# Shaping a helical minibinder against a bacterial polyketide cyclase

The starting design is an 89-residue helical minibinder with no reliably predicted position on its target, a bacterial polyketide cyclase. All structures and binding outcomes here are computed rather than measured.

Target sequence: MAINTVIDIPASPEVIWDILADTDAYPEWNPYHVRVEGEMEIGEKLVVHIEKPNGTALSVSPHLMEYARGTSLVWGGGPTGIFRGVHRFDLEVLSPTCTRLHHTEVFSGLFISFAELDAIEPGYELMNEALRERVTALHGGAARC

Starting binder: QEEEEKRRRVRELREEILEFIEEMKEFAKENGDKALERFVEKLEKLFEEFYEDFENGDGEDNEYFLESFEIFLQMAELFLKKLKKKKQQ

The two are predicted to dock like this:
Amino acid sequence: MAINTVIDIPASPEVIWDILADTDAYPEWNPYHVRVEGEMEIGEKLVVHIEKPNGTALSVSPHLMEYARGTSLVWGGGPTGIFRGVHRFDLEVLSPTCTRLHHTEVFSGLFISFAELDAIEPGYELMNEALRERVTALHGGAARC
Amino acid sequence: QEEEEKRRRVRELREEILEFIEEMKEFAKENGDKALERFVEKLEKLFEEFYEDFENGDGEDNEYFLESFEIFLQMAELFLKKLKKKKQQ
Repeated sequence: MAINTVIDIPASPEVIWDILADTDAYPEWNPYHVRVEGEMEIGEKLVVHIEKPNGTALSVSPHLMEYARGTSLVWGGGPTGIFRGVHRFDLEVLSPTCTRLHHTEVFSGLFISFAELDAIEPGYELMNEALRERVTALHGGAARC
Repeated sequence: QEEEEKRRRVRELREEILEFIEEMKEFAKENGDKALERFVEKLEKLFEEFYEDFENGDGEDNEYFLESFEIFLQMAELFLKKLKKKKQQ
């Protein structure tokens, strides 16, 4: 099962990535990943605090998998065959001042057919818009997408 | 020391998971739900395979098994809770 969301943001990929990678600042702006704890080093365990738009709050403990400035930021975990999620931020350059964020997650395992994965995609949509607003607030309002 | 604590915790989680699996089997039988019976059989086989791998392993993956069993338990609890809610509706 896959969640795929996309948003075009009027900034370079490095600007966007640096905001995404600054997880200590997430409580200031991120309506879905409201807090992230842990060292941002490949393989390290993170604690990601989530508030779904349906009012559900939960925490997950993925491992950092990719940390490539301007390109990707990826975390995931869970036992293969049972329930596993791989959450991705991928940045696609459209122009020097316009970047497409692919904000995706792939779920796999036996429990996915019975798991409640509702409100995740709407939550990613809210986060994507908040990220675009954060970019504008920090780096000026001249939209060029 | 730390590794032995992880192994002890995995064995504790195993006992909790087995209790949920038995409860799911009973629920499926009480409701005559053959699809649920087949799902629980698959779940039990997958769990037996994970536990065999844990016990036969050389201990290098104790953290992986601890995390796997914790998630297994969480999903089993959620699944059973949702089954019981559907029956009440």

Each trial mutates the template, the best binder so far. Mutations carry forward only when a variant becomes the new template.

## The binder's helices and the target's loops

Trial 1 changes E to R at position 48, F to W at position 54 and F to A at position 79, none of which has defined contacts yet. The set likely favors complex formation and becomes the template. Binder A79 rests against target F111 and F114, while R48 and W54 make no lasting contact. A small side chain may let helix 3 approach those rings, though the credit cannot be assigned.

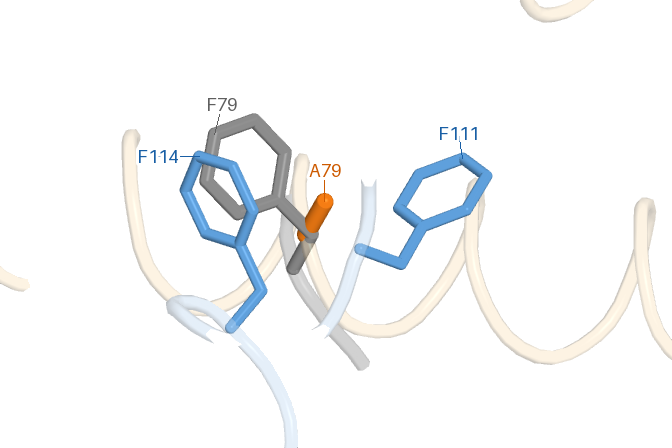
F to A at position 79 beside target F111 and F114, with the old side chain gray, the new one orange and target residues blue. Each close-up shows one of several predicted models, with close polar atoms joined by dashes; the description keeps to bonds found in a majority of the models.

Trial 2 changes V to I at position 10 and K to R at position 81, neither in steady contact with the target. The variant is probably the stronger binder, and both are kept. The new residues also stay clear, so contacts do not explain the gain.

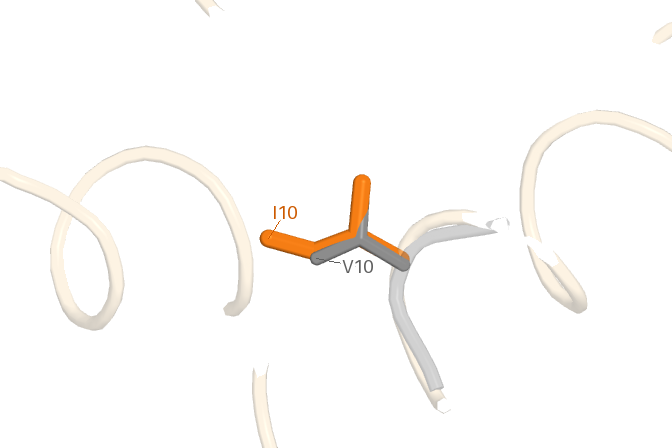
V to I at position 10, with no target residue near enough to draw.

Trial 3 changes S to A at position 68 and L to S at position 83, which touch target P79 and F114 respectively. The binder is predicted to bind far worse. It has no reliable placement, perhaps because serine cannot replace leucine's nonpolar cover of F114.

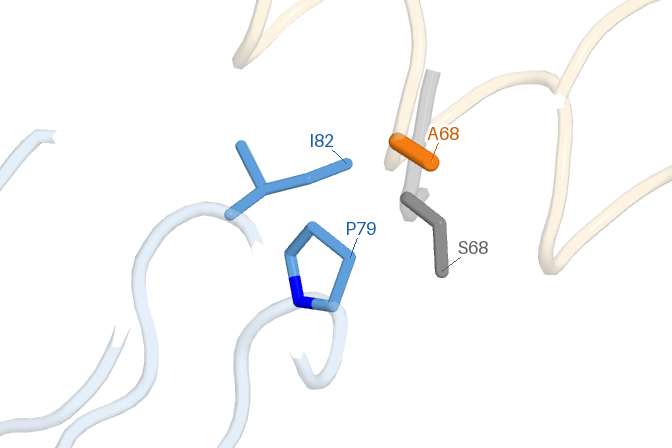
S to A at position 68, near target P79 and I82.

Trial 4 changes F to R at position 39, F to Q at position 50 and E to L at position 63. Binder F39 lies against target L110 and F114, F50 meets target P79, and E63 grazes target K45. The combination appears highly detrimental to predicted binding. No clear pose survives, plausibly because two rings on nonpolar surface become polar side chains.

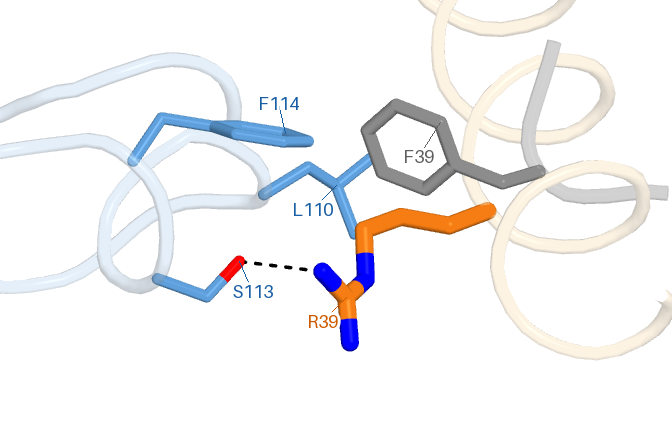
F to R at position 39, near target L110, S113 and F114.

## Around target F111 and F114

Trial 5 changes A to K at position 79, against target F111 and F114, and K to R at position 82. Binder K82 hydrogen-bonds to the target's F114 backbone and touches its F114 and E116. The pair likely disfavors complex formation strongly. The pose becomes uncertain, and a long, charged lysine crowding the rings is a plausible cause.

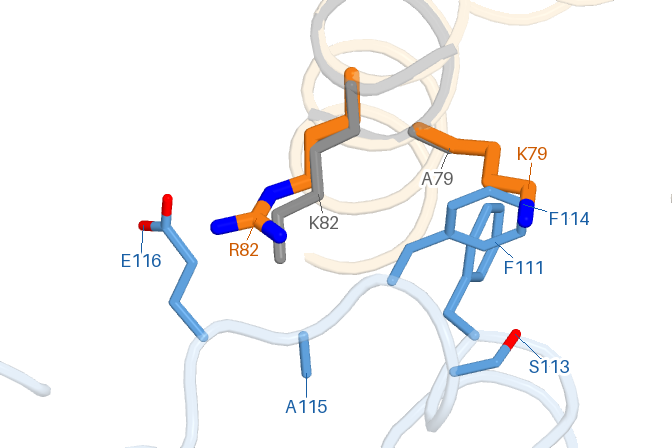
A to K at position 79 and K to R at position 82, laid onto the template's pose near target F111, F114 and E116.

Trial 6 changes E to D at position 63, which brushes target K45, and K to W at position 82, the partner of target F114 and E116. The variant is probably a much weaker binder. It finds no settled position, possibly because tryptophan cannot reproduce lysine's backbone bond.

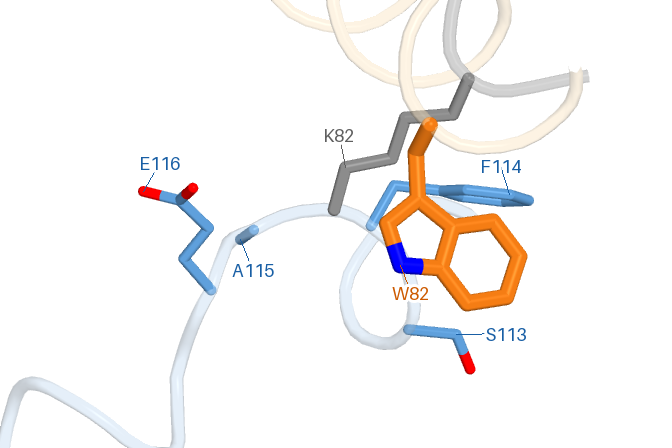
K to W at position 82, near target F114, A115 and E116.

Trial 7 changes L to W at position 43 and A to E at position 79. Both original residues touch target F111, and A79 also meets target F114. Binding is expected to be far worse. No dependable pose emerges; either added bulk or a buried charge could be responsible.

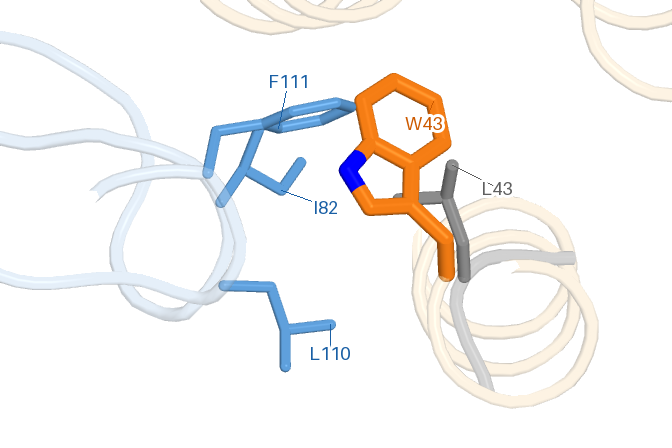
L to W at position 43, laid onto the template's pose near target I82, L110 and F111.

Trial 8 changes only L to A at position 43, against target F111. The mutation appears beneficial to predicted binding and joins the template. Alanine merely grazes target L110 and F111, but binder F39 now reaches F111 and binder K42 reaches L110. Trimming this side chain seems to let its neighbors settle in.

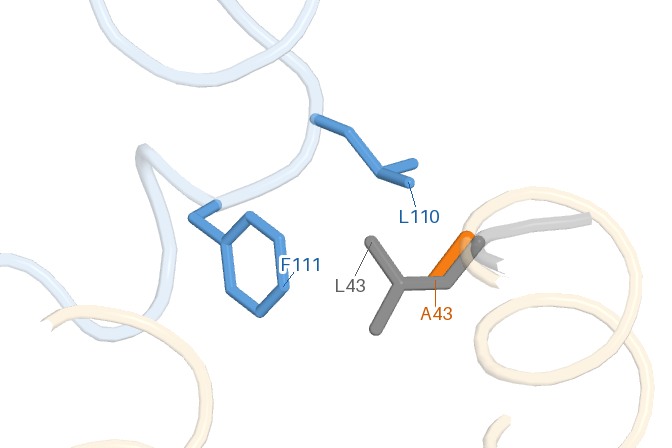
L to A at position 43, beside target L110 and F111.

## The target's 79–82 loop and its surroundings

Trial 9 changes L to R at position 46, which touches target I82, and F to R at position 47, which has no steady contact. The pair likely favors complex formation and is carried forward. Binder R46 hydrogen-bonds to the target's T80 backbone, binder A76 gains target F111, and R47 stays clear. Arginine's reach toward exposed loop backbone may explain the gain, though it is not tested alone.

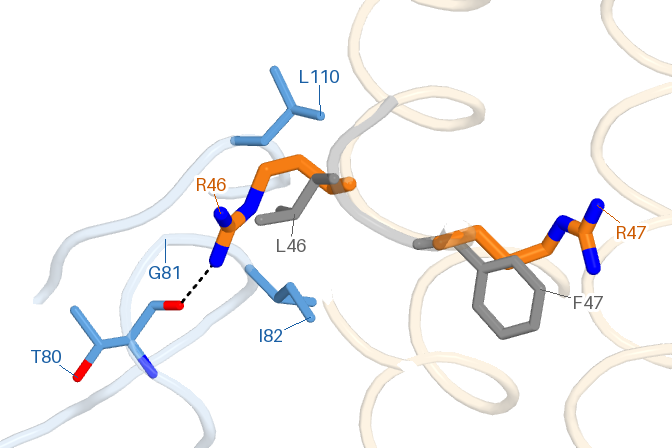
L to R at position 46 and F to R at position 47, near target T80, G81 and I82.

Trial 10 changes Y to I at position 64, which skims target P79, and A to Y at position 79, against target F111 and F114. The variant is probably a far weaker binder. Tyrosine still meets both rings and binder R46 gains target I82, but I64 makes no steady contact. Binder E67, M75 and A76 lose target H63, A115 and F111 respectively, suggesting that the bulky ring props helix 3 away.

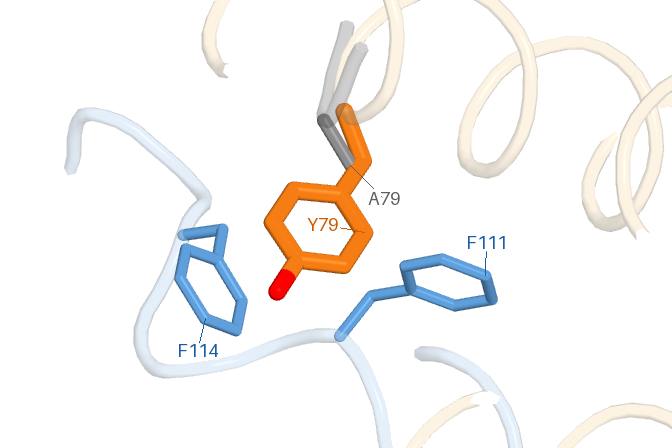
A to Y at position 79, beside target F111 and F114.

Trial 11 changes F to W at position 50, which lies on target P79 and I82. The binder is predicted to bind better, and this becomes the template. Tryptophan keeps those contacts, adds target T80 and hydrogen-bonds to its backbone, while binder R46 bonds to the target's G81 backbone and touches its I82. The indole likely helps by pairing a broad surface with a donor that phenylalanine lacks.

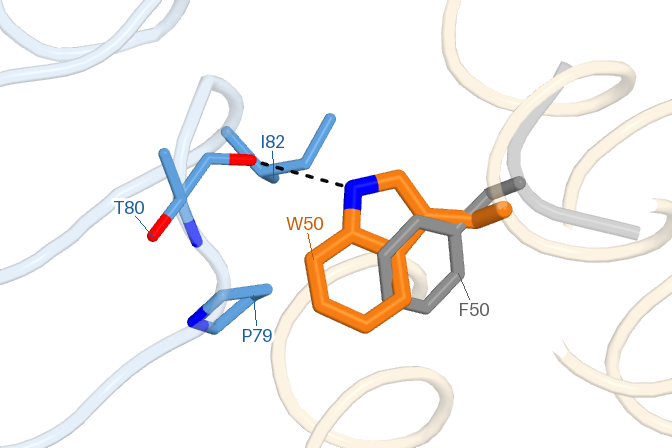
F to W at position 50, beside target P79, T80 and I82.

Trial 12 changes E to A at position 67 and L to D at position 83. Binder E67 forms a salt bridge with target K45 and a hydrogen bond with target H63, while L83 covers target F114. The pair appears severely detrimental to predicted binding. The placement becomes unreliable, which could reflect the lost salt bridge, a charge beside F114, or both.

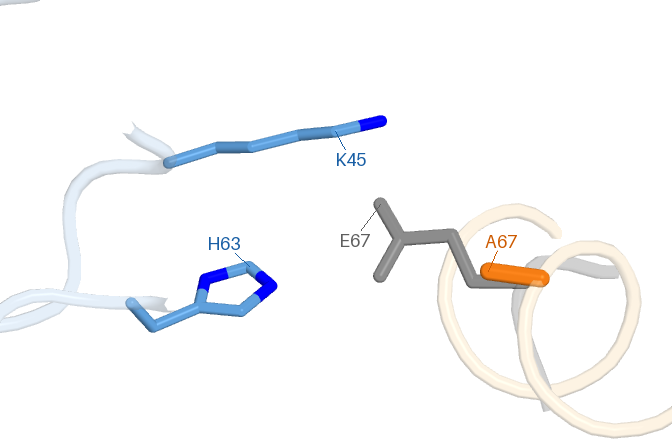
E to A at position 67, laid onto the template's pose near target K45 and H63.

Trial 13 changes W to F at position 50, I to V at position 71 and A to I at position 76. These touch the target at P79, T80 and I82, at P79, and at F111, respectively. The set likely disfavors complex formation. Binder V71 and I76 keep their partners, but F50 retains only target P79. Binder R46 loses its bond to target G81, and binder K82 stops pressing on target F114. Undoing trial 11 probably accounts for some of the decline.

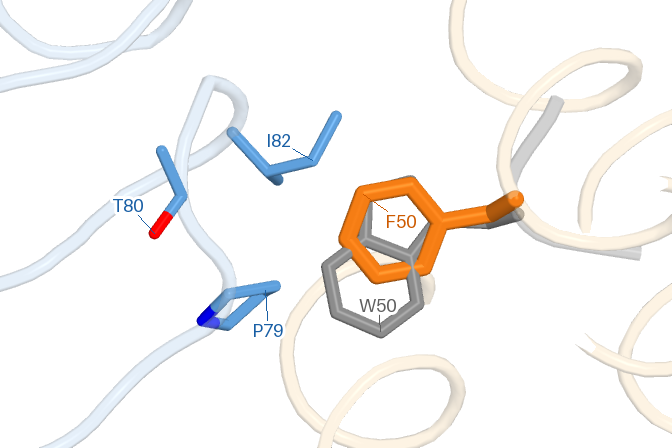
W to F at position 50, beside target P79, T80 and I82.

## The aromatic center and the charged edge

Trial 14 changes F to I at position 39, which spans target L110, F111 and F114. The variant is probably the weaker binder. Isoleucine reaches only F111, as binder M24 and A43 now also do. Binder R46 shifts its bond from target G81 to T80, and W50 loses its T80 bond and target I82. The ring's breadth seems to help position all of helix 2.

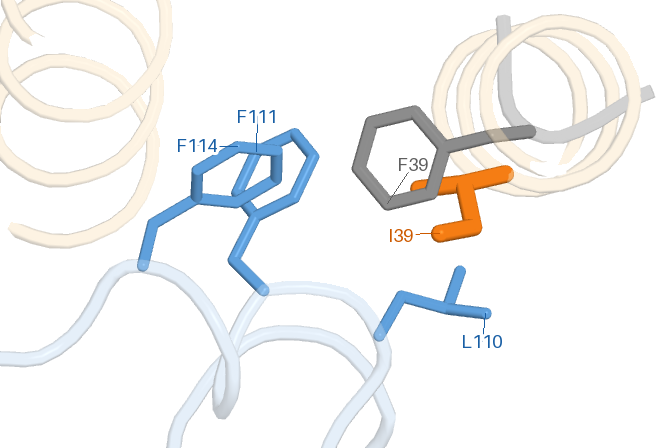
F to I at position 39, beside target L110, F111 and F114.

Trial 15 changes E to D at position 67, the partner of target K45 and H63. The binder is expected to bind about equally well, so the template stays. Aspartate keeps the salt bridge but loses the H63 bond, suggesting that charge matters more than length here.

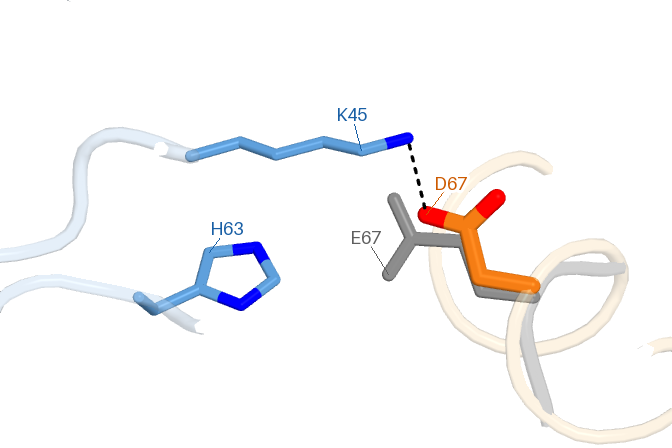
E to D at position 67, near target K45 and H63.

Trial 16 changes F to N at position 39, F to L at position 72 and A to M at position 79. All three touch target F111; F39 also meets target L110 and F114, F72 target I82, and A79 target F114. The combination appears very detrimental to predicted binding. No firm pose remains, perhaps because two rings are lost while a tight spot gains bulk.

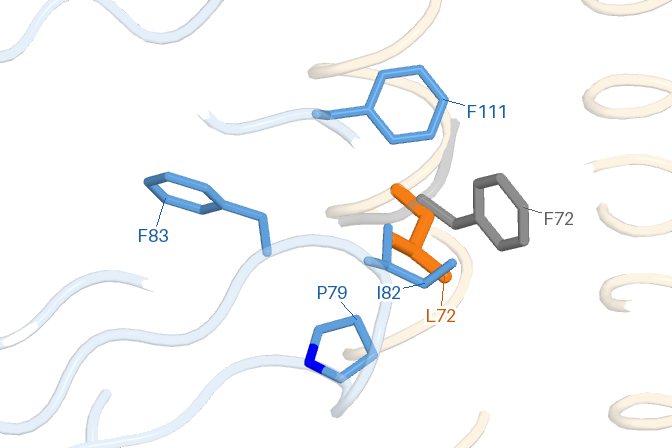
F to L at position 72, laid onto the template's pose near target P79, I82, F83 and F111.

Trial 17 changes only F to D at position 72, against target I82 and F111. This likely disfavors complex formation strongly. The binder loses its defined placement, presumably because a short, charged side chain cannot fill this hydrophobic site.

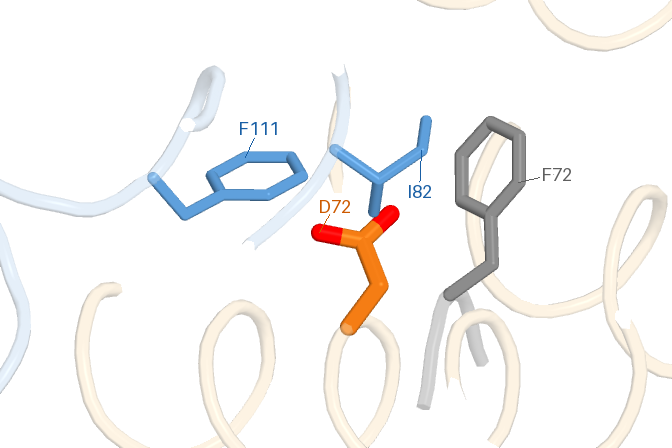
F to D at position 72, near target I82 and F111.

Trial 18 changes E to I at position 63, now in a salt bridge with target K45, and A to D at position 79, against target F111 and F114. The variant is probably a much weaker binder. Its position is unresolved; removing a paired charge and burying an unpaired one could each contribute.

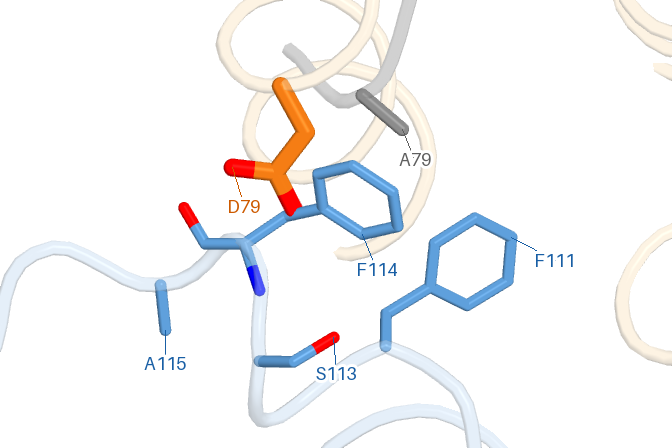
A to D at position 79, laid onto the template's pose near target F111 and F114.

Trial 19 changes F to H at position 39, on target L110, F111 and F114, and I to T at position 71, on target P79. Binding is predicted to be far worse. No convincing pose forms, plausibly because both mutations add polarity to nonpolar contacts.

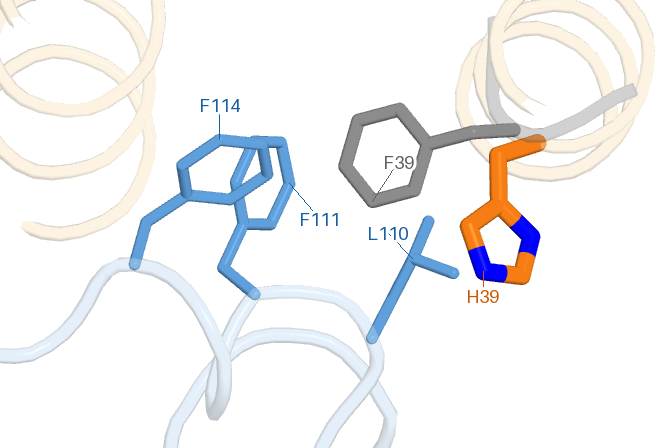
F to H at position 39, laid onto the template's pose near target L110, F111 and F114.

## What this target wants

The best design is the template from trial 11, with a confidently modelled interface and far better predicted binding than the start.

Final binder: QEEEEKRRRIRELREEILEFIEEMKEFAKENGDKALERFVEKAEKRRREWYEDWENGDGEDNEYFLESFEIFLQMAELALRKLKKKKQQ

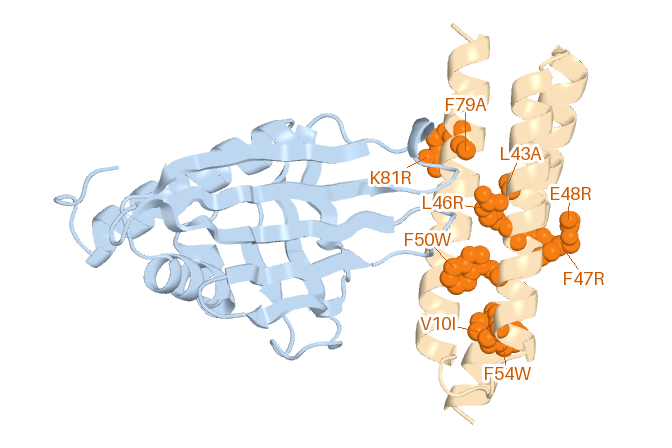
The final complex, with the target pale blue, the binder pale orange and side chains that differ from the start as orange spheres.

The predictions favor a hydrophobic surface on helices 2 and 3 that wraps target I82, L110, F111 and F114. Binder F39 and F72 supply broad rings, supported by M75, A76 and L83. Alanine suits position 43 and apparently position 79, where every larger residue fares worse, although always alongside other mutations.

At the target's 79–82 loop, the models favor side chains that both cover surface and donate hydrogen bonds to backbone, namely binder W50 and probably R46, with S68 and I71 resting on target P79. At the edges, they retain complementary charges: binder E63 and either E or D at position 67 face target K45, and binder K82 pairs with target E116.

The predictions argue against bulk at binder positions 43 and 79, against giving up the phenylalanines at 39 and 72, and against polar or charged side chains on the target's hydrophobic patch.